User: The target is RNA polymerase subunit sigma-70 from Mycobacteriales, possibly just one domain: MPHRDRVATQDERNAAMDRLPLPYSIALRLRTAGIPDNVIAECLGVAPEAVGTLLQLAEAKLAAQVHRDDGR

The starting nanobody is: EVQLVESGGGLVQPGGSLTLSCAASGSIRYVLMMAWYRQAPGKKRELVAEIKIGGVTNYMDSVKGRFTISRDNAKNSVYLQMNSLRAEDTAVYYCAALVLTRSGVLGRHWGQGTLVTVSS

Folding the sequences together gives this model.
């Protein structure tokens, strides 16, 4: 039975991000780079008011990918 | 260092066709947007067409229906198919890209340009 006993490394987080659909991984990486939401929206071609929701969903999807790999 | 290299320019008669290509190279994580600009002698550089990583395109009005932008994400390349060329399409065409590098730096990069001459 697998168990969780460590914090994911940067490489593991990057790998999990690469498994997400591109809009989610791009949004997360741009936010990590300090890019404002309105610029993220412009880069992705989405409405500025939708970026907050997109980022929240992206974070949830990323967490699910990390937890799935961890066997939790 | 991100570099953009254009190719495909040349001399063509009115009504002819050309395909421009541009390849981005370097430590690239994403090419978020690629575009073609052009600058005719004595004029300001103007956006011709752009394509975002999600596939959304935008064209200047005078080229709609004649030009098609496309991209190959695996090659980090963008193409401009130019049909029904007119004398007023004569310009130096520049590739531009908005790139997120693997080190996390977002920046706009430009190629050196490729000359398109439409003349009888």
């Amino acid at each position: 039975m697998p168990h969780r006993d460590r914090v994911a490394t940067q490489d593991e987080r990057n790998a999990a991000m690469d498994r997400l659909p591109l809009p989610y991984s791009i949004a997360l990486r741009l936010r990590t780079a300090g890019i404002p939401d309105n610029v993220i929206a412009e880069c992705l071609g989405v409405a500025p008011e939708a970026v907050g929701t997109l980022l929240q969903l992206a974070e949830a999807k990323l967490a699910a990918q990390v937890h799935r790999d961890d066997g939790r | 260092e991100v570099q953009l290299v254009e190719s495909g320019g040349g001399l063509v008669q009115p009504g002819g066709s050309l395909t421009l290509s541009c390849a981005a190279s370097g430590s690239i994580r994403y090419v978020l947007m690629m575009a073609w600009y052009r600058q005719a002698p004595g004029k300001k550089r103007e956006l011709v067409a752009e394509i975002k990583i999600g596939g959304v395109t935008n064209y200047m009005d005078s080229v709609k229906g004649r030009f098609t932008i496309s991209r190959d994400n695996a090659k980090n390349s963008v193409y401009l198919q130019m049909n029904s060329l007119r004398a007023e399409d004569t310009a130096v065409y520049y590739c531009a890209a908005l790139v997120l590098t693997r080190s996390g730096v977002l920046g706009r990069h430009w190629g050196q340009g490729t000359l398109v001459t439409v003349s009888s």

How does it sit?

Model: It rests against a mostly helical patch. All structures and binding effects here are computed, not measured. With each chain numbered sequentially, binder Tyr30 and Leu32 in CDR1 and Ile53 in CDR2 gather around target Ile26. In CDR3, Leu100 meets target Arg29 and Leu30, and Leu106 meets target Ile35. This design is our first reference.

User: What about K52H/I53Y? Lys52 hydrogen-bonds to target Glu42's backbone, and Ile53 touches target Ile26.

Model: This mutant is predicted to bind far worse. It has no reliable pose, so crowding by the two rings is only a guess.

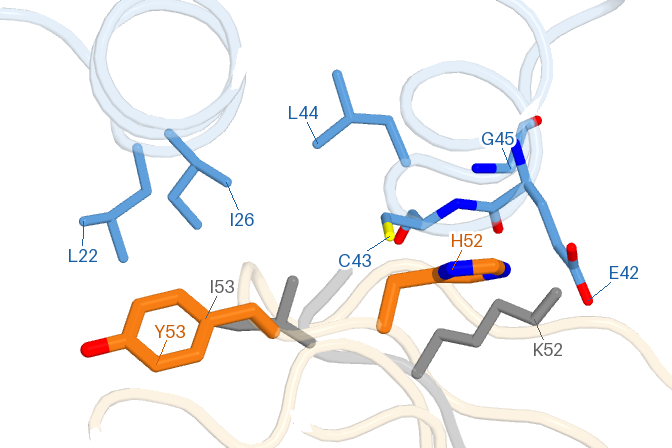
K52H/I53Y near target Ile26 and Glu42, with old side chains gray, new ones orange and target residues blue. Only one of the repeated predictions is pictured each time, with dashes for its possible hydrogen bonds; the text goes by what most predictions agree on, which may be fewer bonds.

User: And Y30F/K52L? Besides Lys52, this replaces Tyr30, which lies against target Leu22, Ile26 and Arg29 and hydrogen-bonds to Ser25 and Arg29.

Model: Computed binding goes down, and the placement is uncertain. Phenylalanine lacks tyrosine's hydrogen-bonding hydroxyl, which may matter, though either change could contribute.

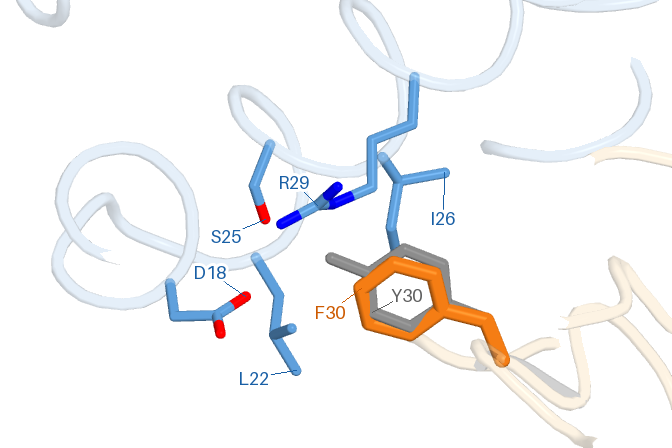
Y30F overlaid on the reference pose, near target Ser25 and Arg29.

User: Y30L/L100R changes that tyrosine and the leucine beside target Arg29 and Leu30. What happens?

Model: The pair is expected to hurt badly. No dependable pose emerges, but losing the ring and bringing positive charge toward target Arg29 are both plausible costs.

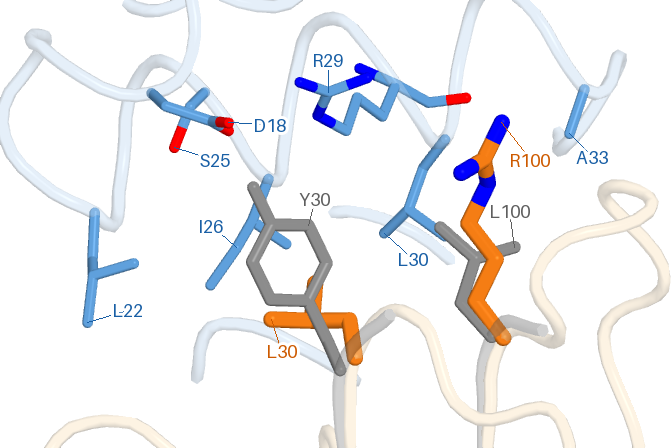
Y30L/L100R overlaid on the reference pose, near target Ile26, Arg29 and Leu30.

User: How about I53V/G54L? Ile53 touches target Ile26, while Gly54 has no lasting contact.

Model: This mutant is predicted to bind far better and becomes the reference. Val53 still touches target Ile26, and Leu54 reaches target Pro23 and Leu44. Covering that nonpolar patch probably helps, although neither change is tested alone.

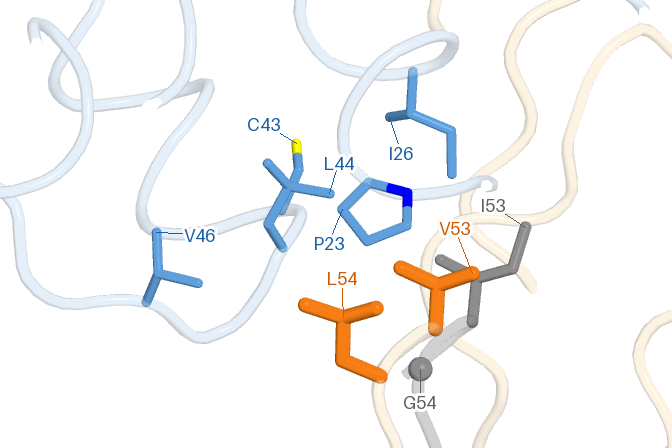
I53V/G54L beside target Pro23, Ile26 and Leu44.

User: And Y30R/L100V? Tyr30 spans the target helix from Leu22 to Arg29, and Leu100 meets target Arg29 and Leu30.

Model: Computed binding drops sharply, with no trustworthy pose. The new arginine may repel target Arg29, and valine may be too short.

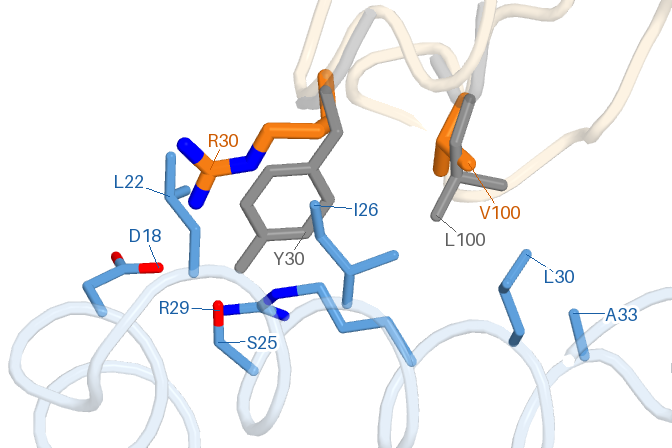
Y30R/L100V near target Ser25, Arg29 and Leu30.

User: What of L32S/L98V? Leu32 nestles against target Ile26, Leu30 and Cys43, while Leu98 grazes that cysteine.

Model: It is a far poorer predicted binder. Its contacts are unresolved, but small, polar serine would probably leave that hydrophobic patch uncovered.

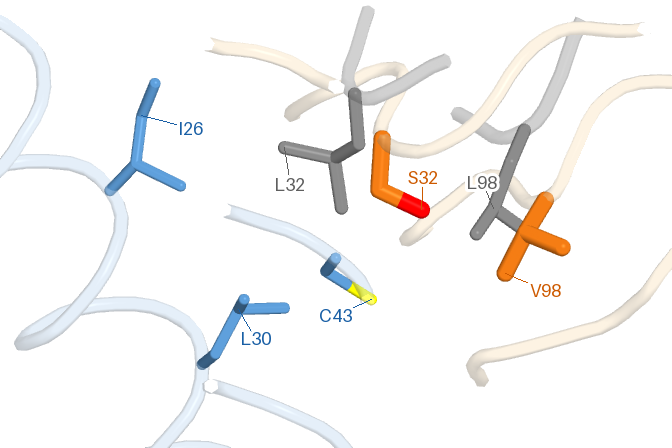
L32S/L98V near target Ile26, Leu30 and Cys43.

User: And M33I/G104D? Met33 has no stable contact, and Gly104 brushes target Ala33.

Model: Together they are expected to help, and both enter the reference. Ile33 packs against target Glu42 and Cys43, and Asp104 against target Ala33. Binder Tyr30 trades its hydrogen bond with target Arg29 for one with Asp18, among other shifts. Added packing may explain the gain.

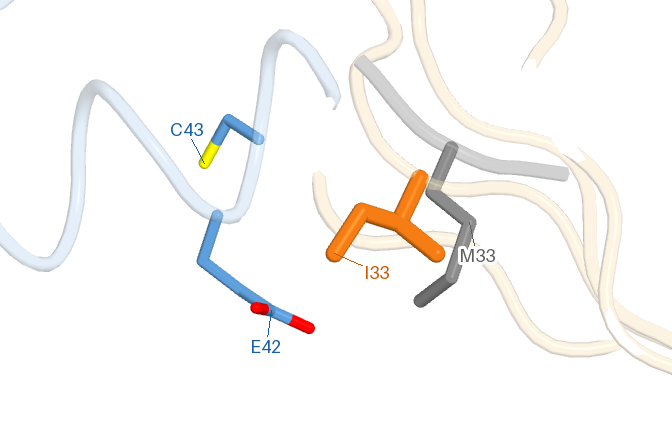
M33I beside target Glu42 and Cys43.

User: L32F/L106I changes the leucine on target Ile26, Leu30 and Cys43, and the one on target Ile35. How does it fare?

Model: It is predicted to bind far worse and cannot be placed reliably. Phenylalanine may be too bulky there.

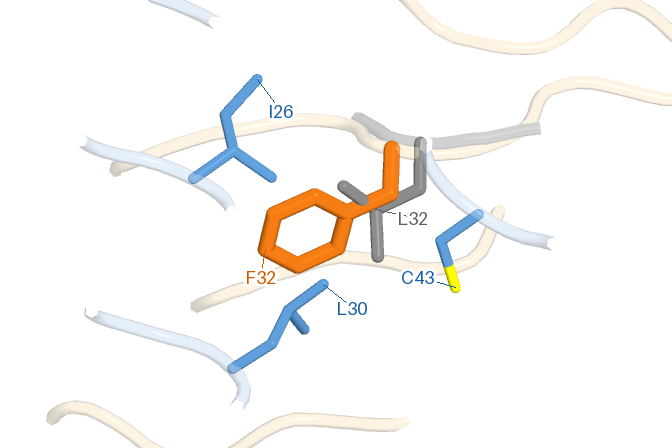
L32F near target Ile26, Leu30 and Cys43.

User: What about V56L/L106A? Val56 rests on target Gly45, and Leu106 on target Ile35.

Model: Computed binding goes down. Leu56 keeps its contact, but Ala106 no longer reaches the target, a likely cost. Binder Tyr30 also loses its bond to target Asp18.

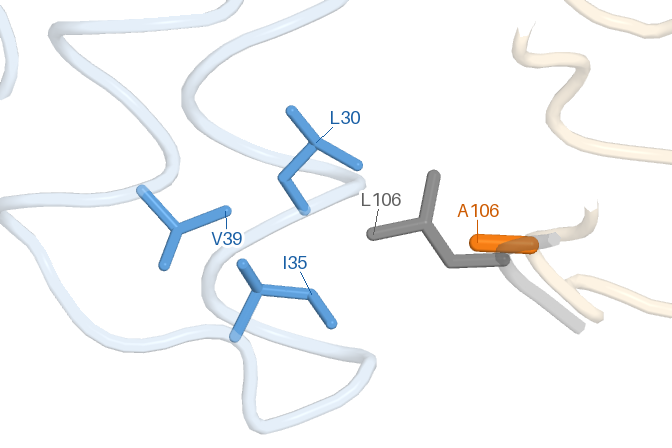
L106A near target Leu30, Ile35 and Val39.

User: And K52H/L54W? Lys52 now forms a salt bridge with target Glu42. Leu54 covers target Pro23 and Leu44, bonding backbone to backbone with the latter.

Model: These are expected to hurt greatly. His52 bonds to target Glu42's backbone without the salt bridge, Trp54 keeps leucine's partners, and binder Ile33 loses target Glu42. Lost charge pairing or tryptophan's bulk could be responsible.

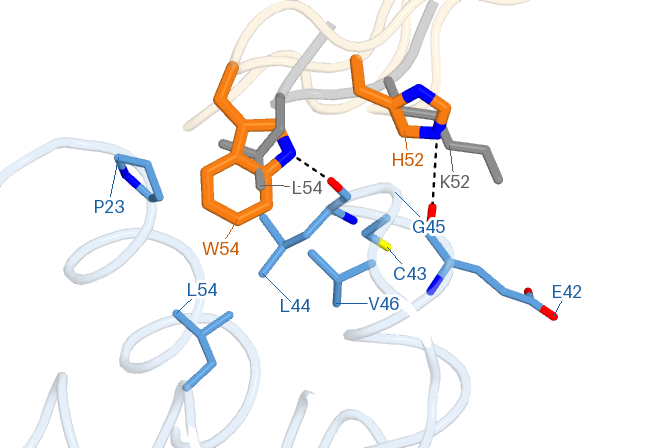
K52H/L54W near target Pro23, Glu42 and Leu44.

User: How about V53D/D104E? Val53 touches target Ile26, Cys43 and Leu44, with a backbone bond to Cys43. Asp104 touches target Ala33.

Model: Computed binding falls steeply, leaving no credible pose. Burying aspartate's charge among nonpolar residues is the likeliest problem.

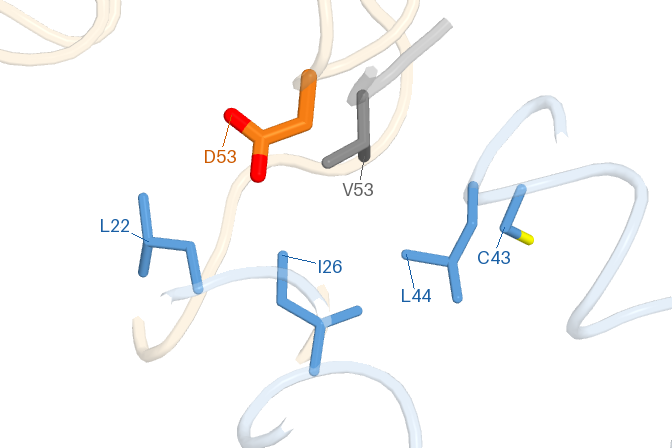
V53D near target Ile26, Cys43 and Leu44.

User: And R29N/L106W? Binder Arg29 lies against the target's own Arg29 and forms a salt bridge with target Asp18. Leu106 touches target Ile35.

Model: This is a much poorer predicted binder. Asn29 only skims target Arg29. Trp106 adds target Val39, but binder Leu32 and Ile33 lose some packing. The missing salt bridge or displacement by the large ring may outweigh the added contact.

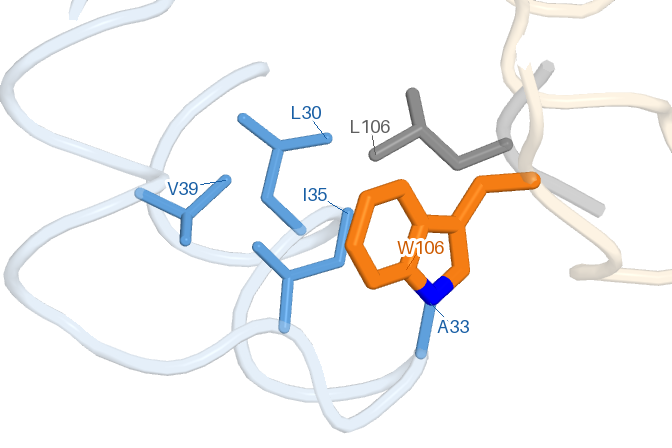
L106W beside target Ile35 and Val39.

User: What about L54I/L106I? Leu54 meets target Pro23 and Leu44, and Leu106 meets target Ile35.

Model: The mutant is predicted to bind worse. Both isoleucines keep those partners, but the backbone bonds from binder positions 53 and 54 disappear. Branching near the backbone at 54 may distort the loop.

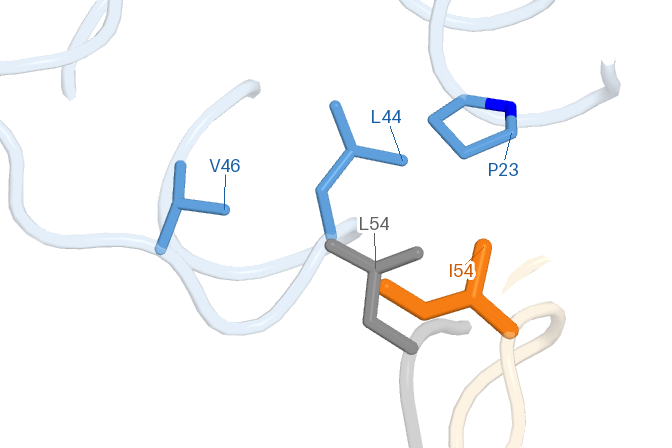
L54I beside target Pro23 and Leu44.

User: And I33S/K52L? Ile33 touches target Glu42 and Cys43, while Lys52 pairs with target Glu42 and touches Gly45.

Model: Computed binding is about unchanged, so the reference stays. Ser33 loses steady contact, and Leu52 only grazes target residues 42 to 45. Binder Leu54 gains target Leu22 and Leu100 regains target Arg29, perhaps compensating, but the contacts do not clearly explain this.

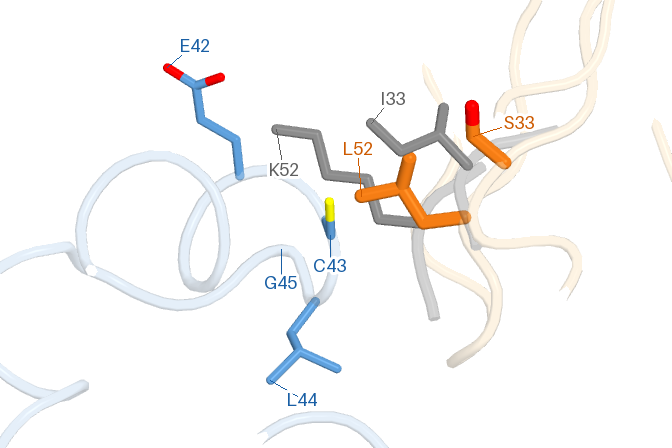
I33S/K52L near target Glu42, Cys43 and Gly45.

User: How about L100F/D104G? Leu100 now touches only target Leu30, and Asp104 touches target Ala33.

Model: Computed binding goes up, making this the reference. Phe100 spans target Arg29, Leu30 and Ala33, which the restored Gly104 just brushes. Binder Tyr30 switches its bond from target Asp18 back to Arg29, and Leu32 loses target Leu30. The ring's wider coverage probably helps, though removing aspartate may too.

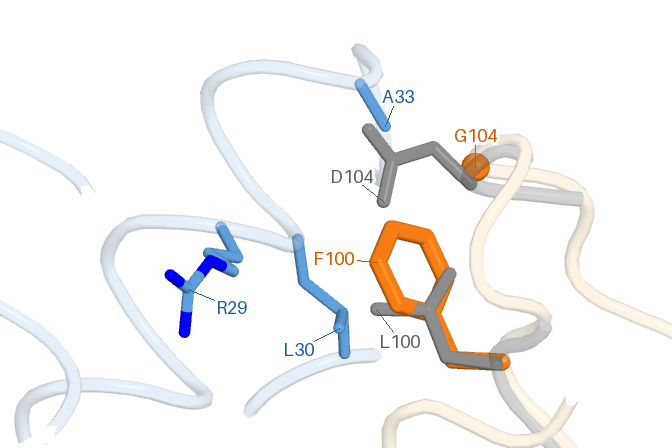
L100F/D104G beside target Arg29, Leu30 and Ala33.

User: And I33F/L54V? Ile33 sits on target Glu42 and Cys43, and Leu54 on target Pro23 and Leu44.

Model: The pair is expected to hurt. Phe33 makes no lasting contact. Val54 keeps its packing, but the backbone bonds from binder positions 53 and 54 vanish, again suggesting that branching near the backbone suits 54 poorly.

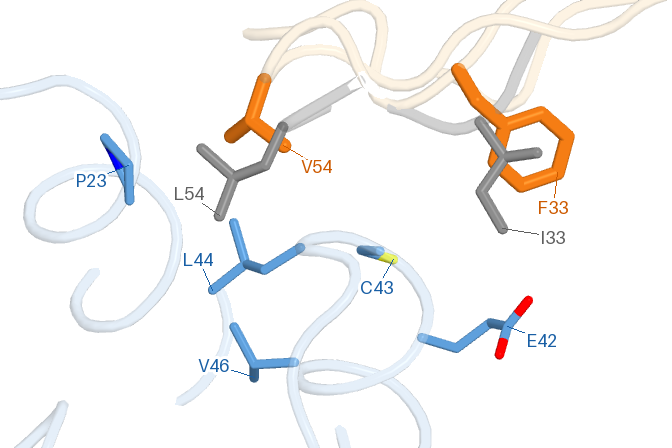
I33F/L54V near target Pro23, Glu42, Cys43 and Leu44.

User: What of Y30L/L54W? Tyr30 hydrogen-bonds to target Ser25 and Arg29, and Leu54 covers target Pro23 and Leu44.

Model: It is predicted to bind far worse, with no settled pose. Losing tyrosine's ring and hydroxyl is a plausible cause, as is tryptophan's size.

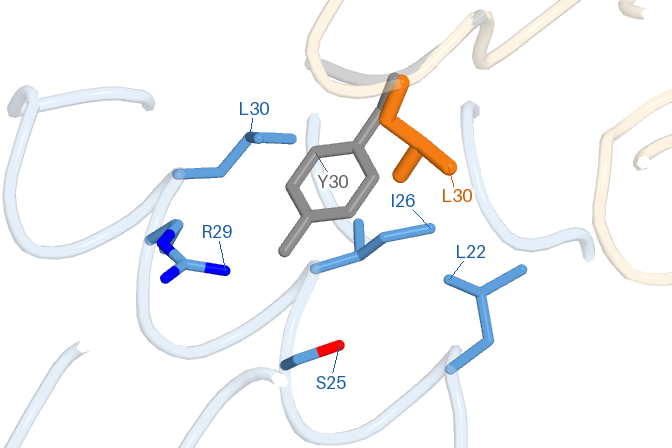
Y30L overlaid on the reference pose, near target Leu22, Ser25 and Arg29.

User: Which design comes out best, and what does this target want?

Model: The best carries M33I/I53V/G54L/L100F and is predicted to bind far better than the start: EVQLVESGGGLVQPGGSLTLSCAASGSIRYVLIMAWYRQAPGKKRELVAEIKVLGVTNYMDSVKGRFTISRDNAKNSVYLQMNSLRAEDTAVYYCAALVFTRSGVLGRHWGQGTLVTVSS

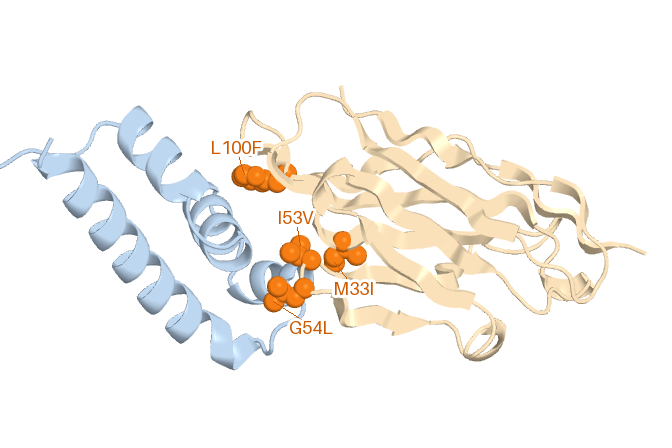
The final complex, with the target pale blue, the binder pale orange and side chains differing from the start as orange spheres.

The predictions favor closely fitted nonpolar side chains supported by hydrogen bonds. On the binder, that means tyrosine at 30 for target Ser25 and Arg29, leucine at 32 and valine at 53 around target Ile26, and leucine at 54 on target Pro23 and Leu44, with the CDR2 backbone bonds intact. In CDR3, they favor phenylalanine at 100 across target Arg29, Leu30 and Ala33, and leucine at 106 on target Ile35. Binder Ile33 and Lys52 engage target Glu42, but can be replaced together at little predicted cost.

They disfavor replacing Tyr30, adding charge at 53 or 100, and exchanging the leucines at 32, 54 and 106 for smaller, bulkier or differently branched residues. Because the changes all come in pairs, each single-position preference remains an inference.